Mutational analysis of a minibinder against a ribonuclease P protein

The target was the protein component of ribonuclease P from Bacteroidota.

Target sequence: MERPLSAVPDQQFPKRERLTSKKKIEELFKKGSSVYLYPFRLQYLPGPPADDARPEVLFSVSKRYFKRAVDRNLIRRRLREAYRTSRAELLGGVPPAKLPACVAFVYTAKEPLAFDLLKKKLILVWQRMLLQEEPPKSSSK

Starting binder sequence: QSRIDIIYGHDIVYAAFEDSDDPKDREVMDRLYELAEAGDYENLARYMLIFLRGSGETALKAMQ

All structures and outcomes reported here reflect a computational prediction of the interface, and none was measured in the laboratory.

1. On a first assessment, the mutations Q1W, E37W and R53Y together seemed to hurt predicted binding severely. At the binder's N-terminus, Trp1 lay against target Phe29 but lacked the hydrogen bond Gln1 had made to its backbone. Trp37, in helix 2, only grazed target Lys67. In helix 3, Tyr53 hydrogen-bonded to target Glu26 and Lys30, giving up the salt bridge between Arg53 and Glu26. The lost polar interactions may have mattered, but no single mutation could be blamed.

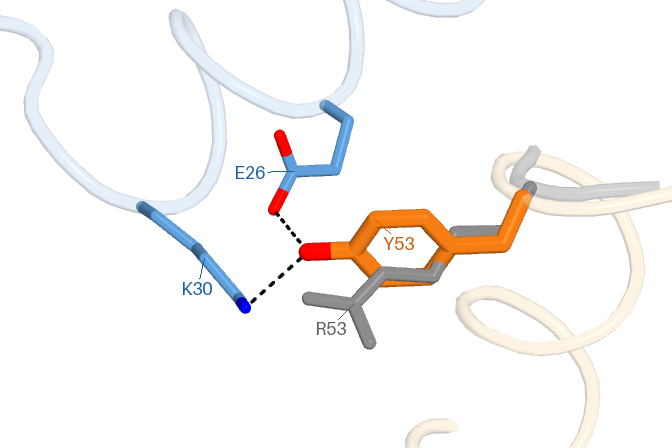
The R53Y site beside target Glu26 and Lys30, with the old side chain in gray, the new one in orange and target residues in blue. Each close-up shows one of several predicted models, with close polar atoms joined by dashes; a bond that most other predictions lack is treated as absent in the text.

2. The predicted effect of I12L, A16G and R53K was weaker binding. Ile12, in binder helix 1, had rested on the target's strands at Gln43, Leu58, Ala104 and Val106, whereas Leu12 met the helical residues Leu28 and Phe29. Gly16 remained as peripheral as alanine, and Lys53 kept the salt bridge to target Glu26. The strand surface may suit isoleucine's branching better, although glycine could also have loosened the helix.

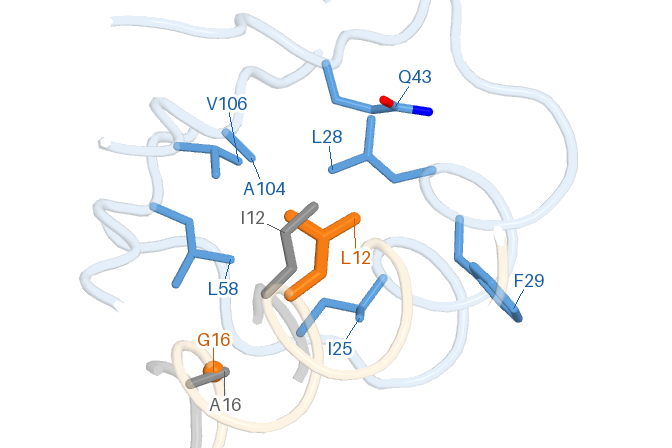
The I12L and A16G sites with target Ile25, Leu28, Phe29, Gln43, Leu58, Ala104 and Val106.

3. The E37D mutant was predicted to associate with the target about as readily as the working design. Neither glutamate nor aspartate at this helix 2 position held a persistent contact with the target, so shortening the side chain while keeping its charge presumably disturbed little.

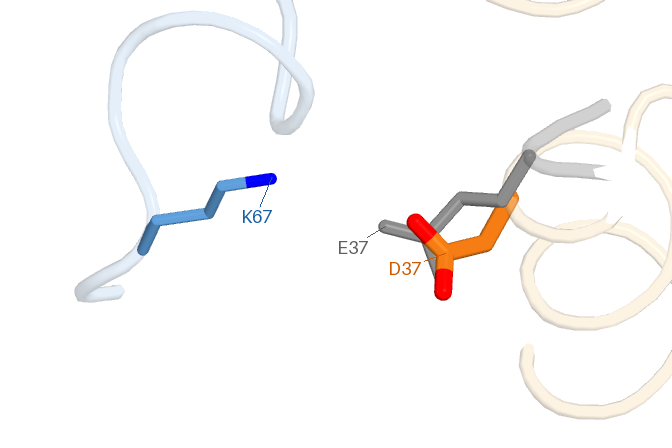
The E37D site and target Lys67.

4. If given G9F, D25Y and L52Y, the binder was expected to bind far less strongly. The mutant could not be placed reliably on the target, leaving its contacts unknown. Previously, binder Gly9 and Asp25 had only brushed target Phe29 and Lys22, respectively, while Leu52 in helix 3 had nestled against Lys22, Ile25 and Glu26. Each mutation added an aromatic ring near the same target helix, making crowding a plausible cause.

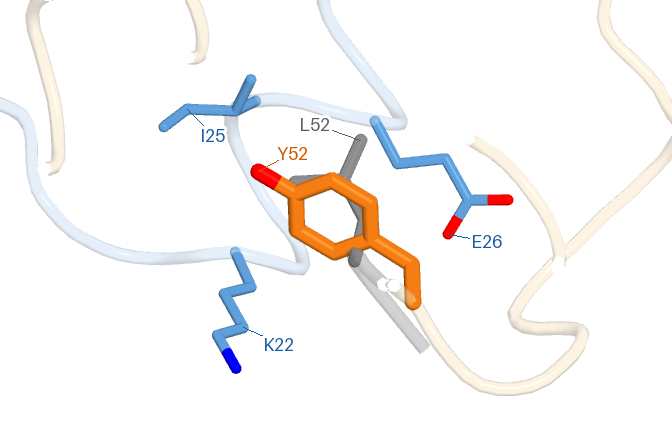
The L52Y site with target Lys22, Ile25 and Glu26.

5. The next mutation, F17A, tended to worsen predicted binding. Phe17, at the end of binder helix 1, had covered target Lys22 and Ile25, and alanine made no lasting contact. A salt bridge appeared elsewhere, between binder Glu37 and target Lys67, but apparently did not compensate. The result suggested that isoleucine and the hydrocarbon stem of lysine formed a nonpolar patch worth covering.

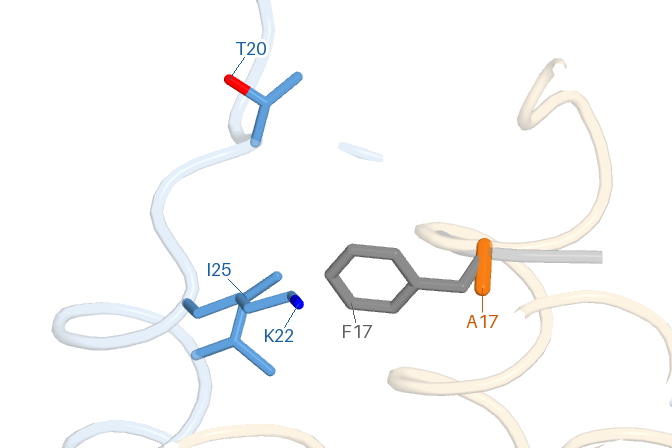
The F17A site with target Thr20, Lys22 and Ile25.

6. When Y8F was introduced into the working design, predicted binding was essentially unchanged. In binder helix 1, Phe8 lay against the target's strand residues Arg41 and Val106 just as Tyr8 had. The ring therefore appeared sufficient for this contact, with the hydroxyl adding little.

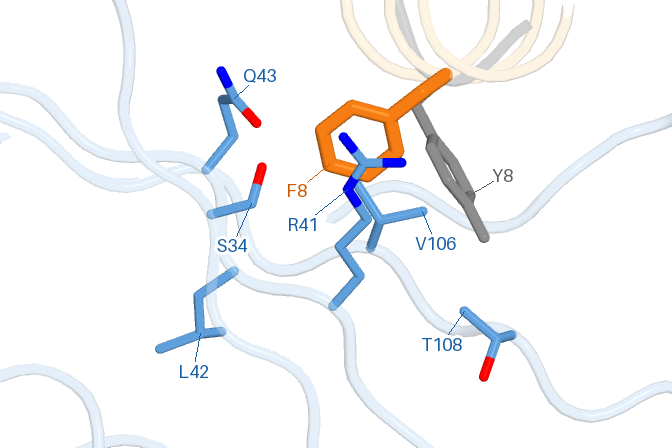
The Y8F site with target residues including Arg41, Gln43, Val106 and Thr108.

7. On assessment, F17M seemed to hurt predicted binding. Binder Met17 retained the contact with target Lys22 but lost the one with Ile25. Although methionine is hydrophobic, its narrow, flexible chain was probably a poor substitute for a broad ring on this surface.

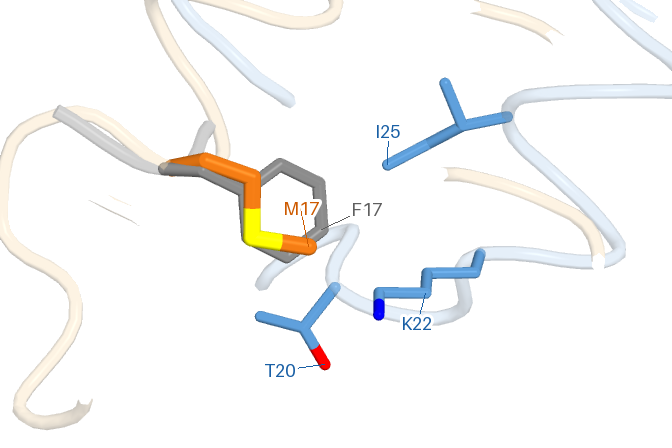
The F17M site with target Thr20, Lys22 and Ile25.

8. The expected consequence of E18K was that binding became weaker. Glu18, in the loop following binder helix 1, had formed salt bridges with target Arg72 and Arg76. Lys18 still touched Arg76, but now brought a positive charge up against it. Exchanging attraction for repulsion was the simplest explanation, though binder Leu49 also lost contact with target Glu26.

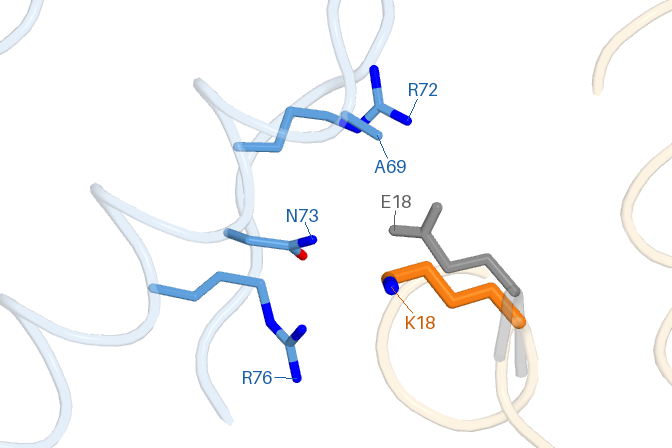
The E18K site with target Ala69, Arg72, Asn73 and Arg76.

9. In the model, the R53E mutant associated with the target more readily than the working design. Binder Arg53 had paired with target Glu26 while lying close to the like charge of Lys30. Glu53 reversed this arrangement, forming a salt bridge with Lys30 while still resting against the now similarly charged Glu26, which binder Leu49 ceased to touch. Since both arrangements mixed attraction with repulsion, the contacts alone did not explain the gain, although an acid may better suit this generally basic target. R53E was carried forward.

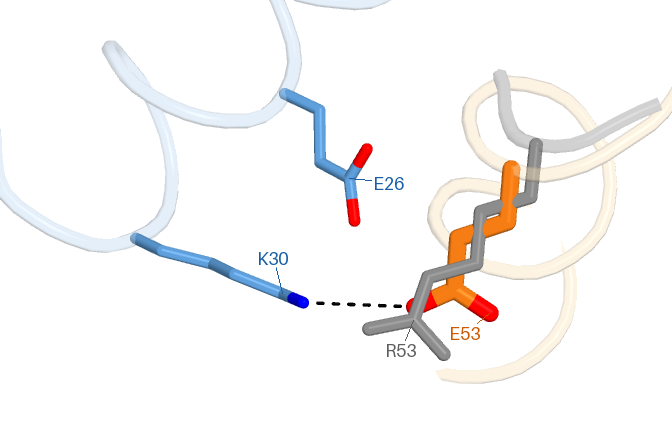
The R53E site with target Glu26 and Lys30.

10. If mutated by A16R, the working design was predicted to bind more strongly. Ala16, in binder helix 1, had scarcely reached target Ile25 and Leu58. Arg16 extended along Ile25 and the loop residue Thr20 and hydrogen-bonded to the Thr20 backbone. Nearby, binder Tyr8 gained contact with target Thr108, while Phe17 lost Ile25. Arginine's long stem and hydrogen-bonding tip probably allowed it to use a surface that alanine had left open. A16R was retained alongside R53E.

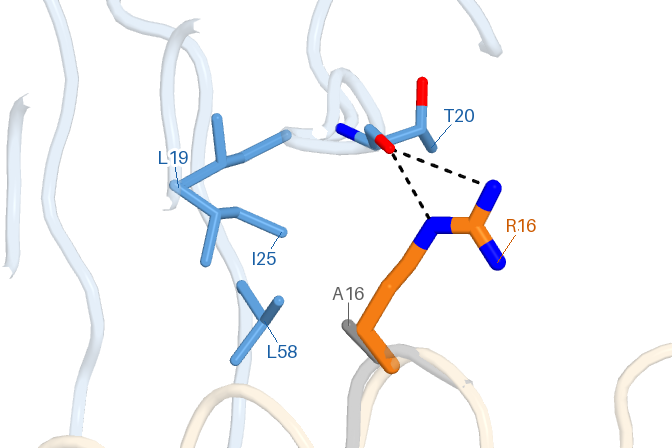
The A16R site with target Leu19, Thr20, Ile25 and Leu58.

11. The combination of R3K, Y8F and D25E tended to leave predicted binding alone. Binder position 3 had no stable contact as either arginine or lysine, and Glu25 lost only the glancing approach of Asp25 to target Lys22. Phe8 preserved the packing of Tyr8 against target Arg41, Val106 and Thr108, again suggesting that the hydroxyl was dispensable. These conservative mutations were not adopted.

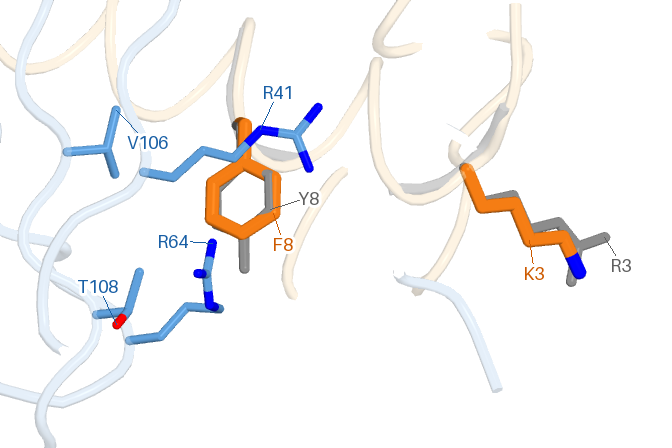
The Y8F and R3K sites with target Arg41, Arg64, Val106 and Thr108.

12. When I4E, F51H and L52A were introduced, predicted binding was greatly weakened, and no dependable binding arrangement emerged. Ile4, in binder helix 1, had only skimmed target Arg41. In helix 3, however, Phe51 had leaned on target Lys22, and Leu52 on Lys22, Ile25 and Glu26. A more polar ring beside a much shorter side chain plausibly stripped this patch of its hydrophobic cover, although the individual effects were not separated.

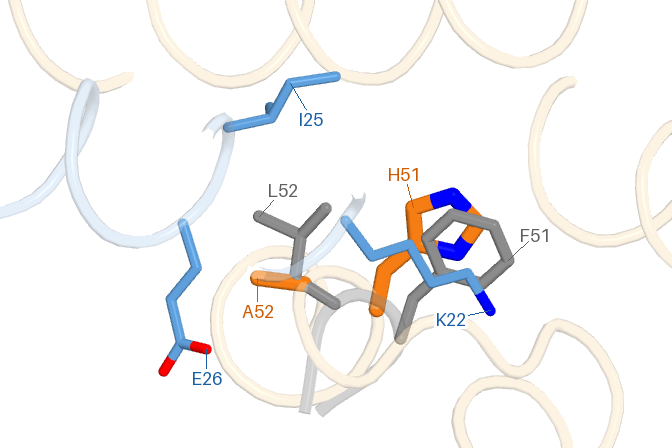
The L52A and F51H sites with target Lys22, Ile25 and Glu26, shown with the mutant laid onto the earlier design's pose.

13. Assessed alone, F17W seemed to hurt predicted binding badly. Binder Phe17 had rested on target Lys22, but Trp17 found no consistent contact. The whole binder shifted on the target, and its Gln1 lost the hydrogen bond to the backbone of Phe29. With the rest of the working design unchanged, the larger ring was apparently difficult to accommodate.

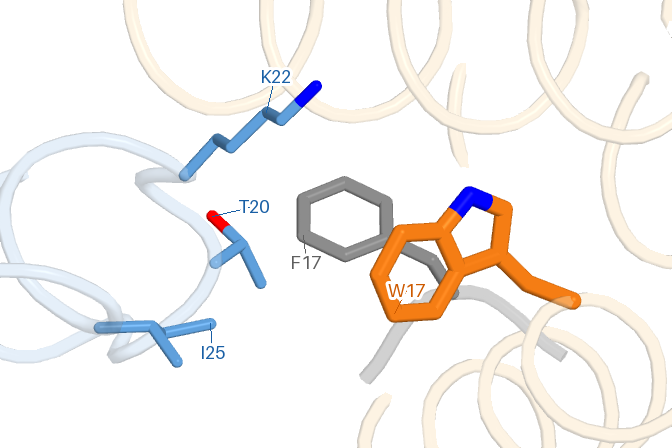
The F17W site with target Thr20, Lys22 and Ile25.

14. The computed result of L52M was much weaker binding. Binder Met52 still met target Lys22 and Ile25, but exchanged Glu26 for Phe29. Binder Val13 also gained contact with Phe29, while Gln1 lost its hydrogen bond there and Tyr8 left target Thr108. Such scattered changes suggested that leucine's branched shape helped seat the binder in a way that hydrophobicity alone did not.

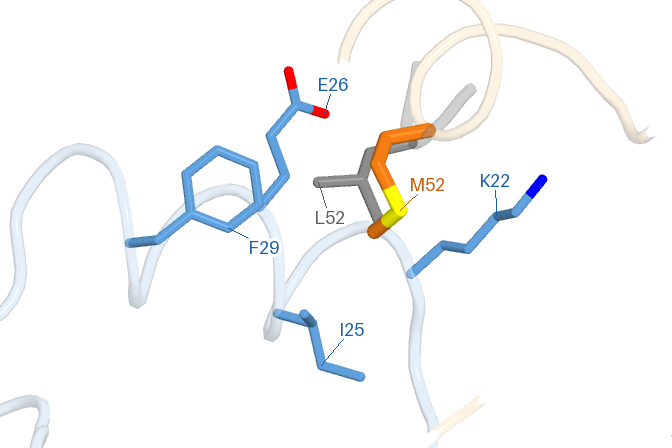
The L52M site with target Lys22, Ile25, Glu26 and Phe29.

15. The T58D mutant was computed to associate about as readily as the working design. Position 58, in binder helix 4, made no sustained contact with the target as either residue. The salt bridge between binder Glu37 and target Lys67 reappeared without evident benefit, and the mutation was not kept.

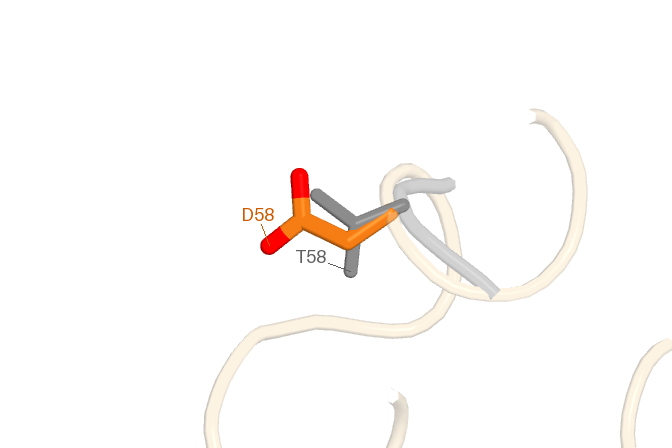
The T58D site, with no target residue close enough to be drawn.

16. If given I4E, F17W and A45R together, the binder was expected to bind more strongly. Glu4 lost the faint contact of Ile4 with target Arg41, and binder Tyr8 left Thr108. Trp17 now covered both target Lys22 and Ile25, where Phe17 had reached only Lys22. In helix 3, Arg45 lay against target Phe29, which Ala45 had hardly touched. Since F17W alone had been strongly unfavorable, one or both accompanying mutations presumably helped, perhaps through Arg45 steadying the binder on Phe29. Their shares of the gain remained unresolved, and all three mutations were kept.

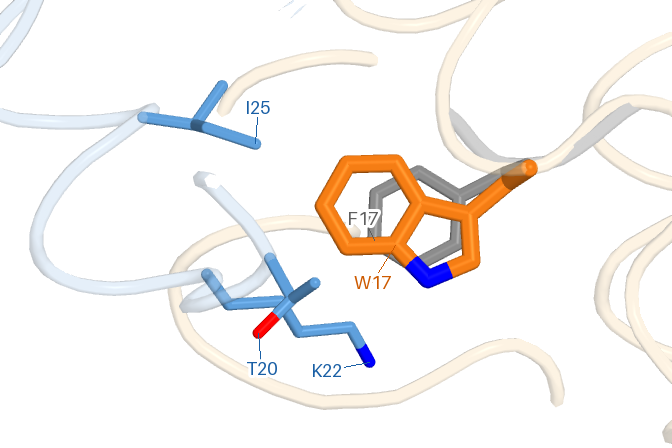
The F17W site in the triple mutant, with target Thr20, Lys22 and Ile25.

This last mutant was the best design overall. It carried I4E, A16R, F17W, A45R and R53E, had a confidently modelled interface, and was predicted to bind far better than the starting binder.

Final binder sequence: QSREDIIYGHDIVYARWEDSDDPKDREVMDRLYELAEAGDYENLRRYMLIFLEGSGETALKAMQ

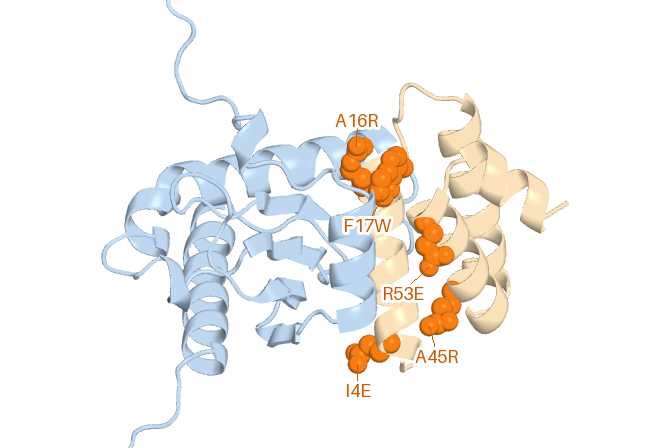
The final complex, with the target in pale blue, the binder in pale orange and side chains that differ from the start as orange spheres.

Taken together, the predictions favored close-fitting cover of the target helix bearing Lys22, Ile25 and Phe29. Leucine was preferred at binder position 52, next to Phe51, and every mutant that replaced it fared much worse. Position 17 favored an aromatic ring over alanine or methionine, with tryptophan succeeding only in the company of Glu4 and Arg45. On the target's strands, the preferred designs kept Ile12, though it was never tested alone, and either tyrosine or phenylalanine served at position 8.

Among polar residues, the predictions favored arginine at binder position 16, reaching the backbone of target Thr20, and glutamate at positions 18 and 53, facing the Arg72 and Arg76 pair and Lys30, respectively. Binder Asp11, Tyr14 and Tyr33 engaged the target segment from Ser60 to Lys67 in both the starting and final designs, but were never varied. Small changes at binder positions 3, 25, 37 and 58 offered no predicted gain. The changes to avoid, according to these models, were a positive charge at position 18, a reshaped side chain at 52, loss of the ring at 17, and the addition of several bulky aromatics at once beside the target helix.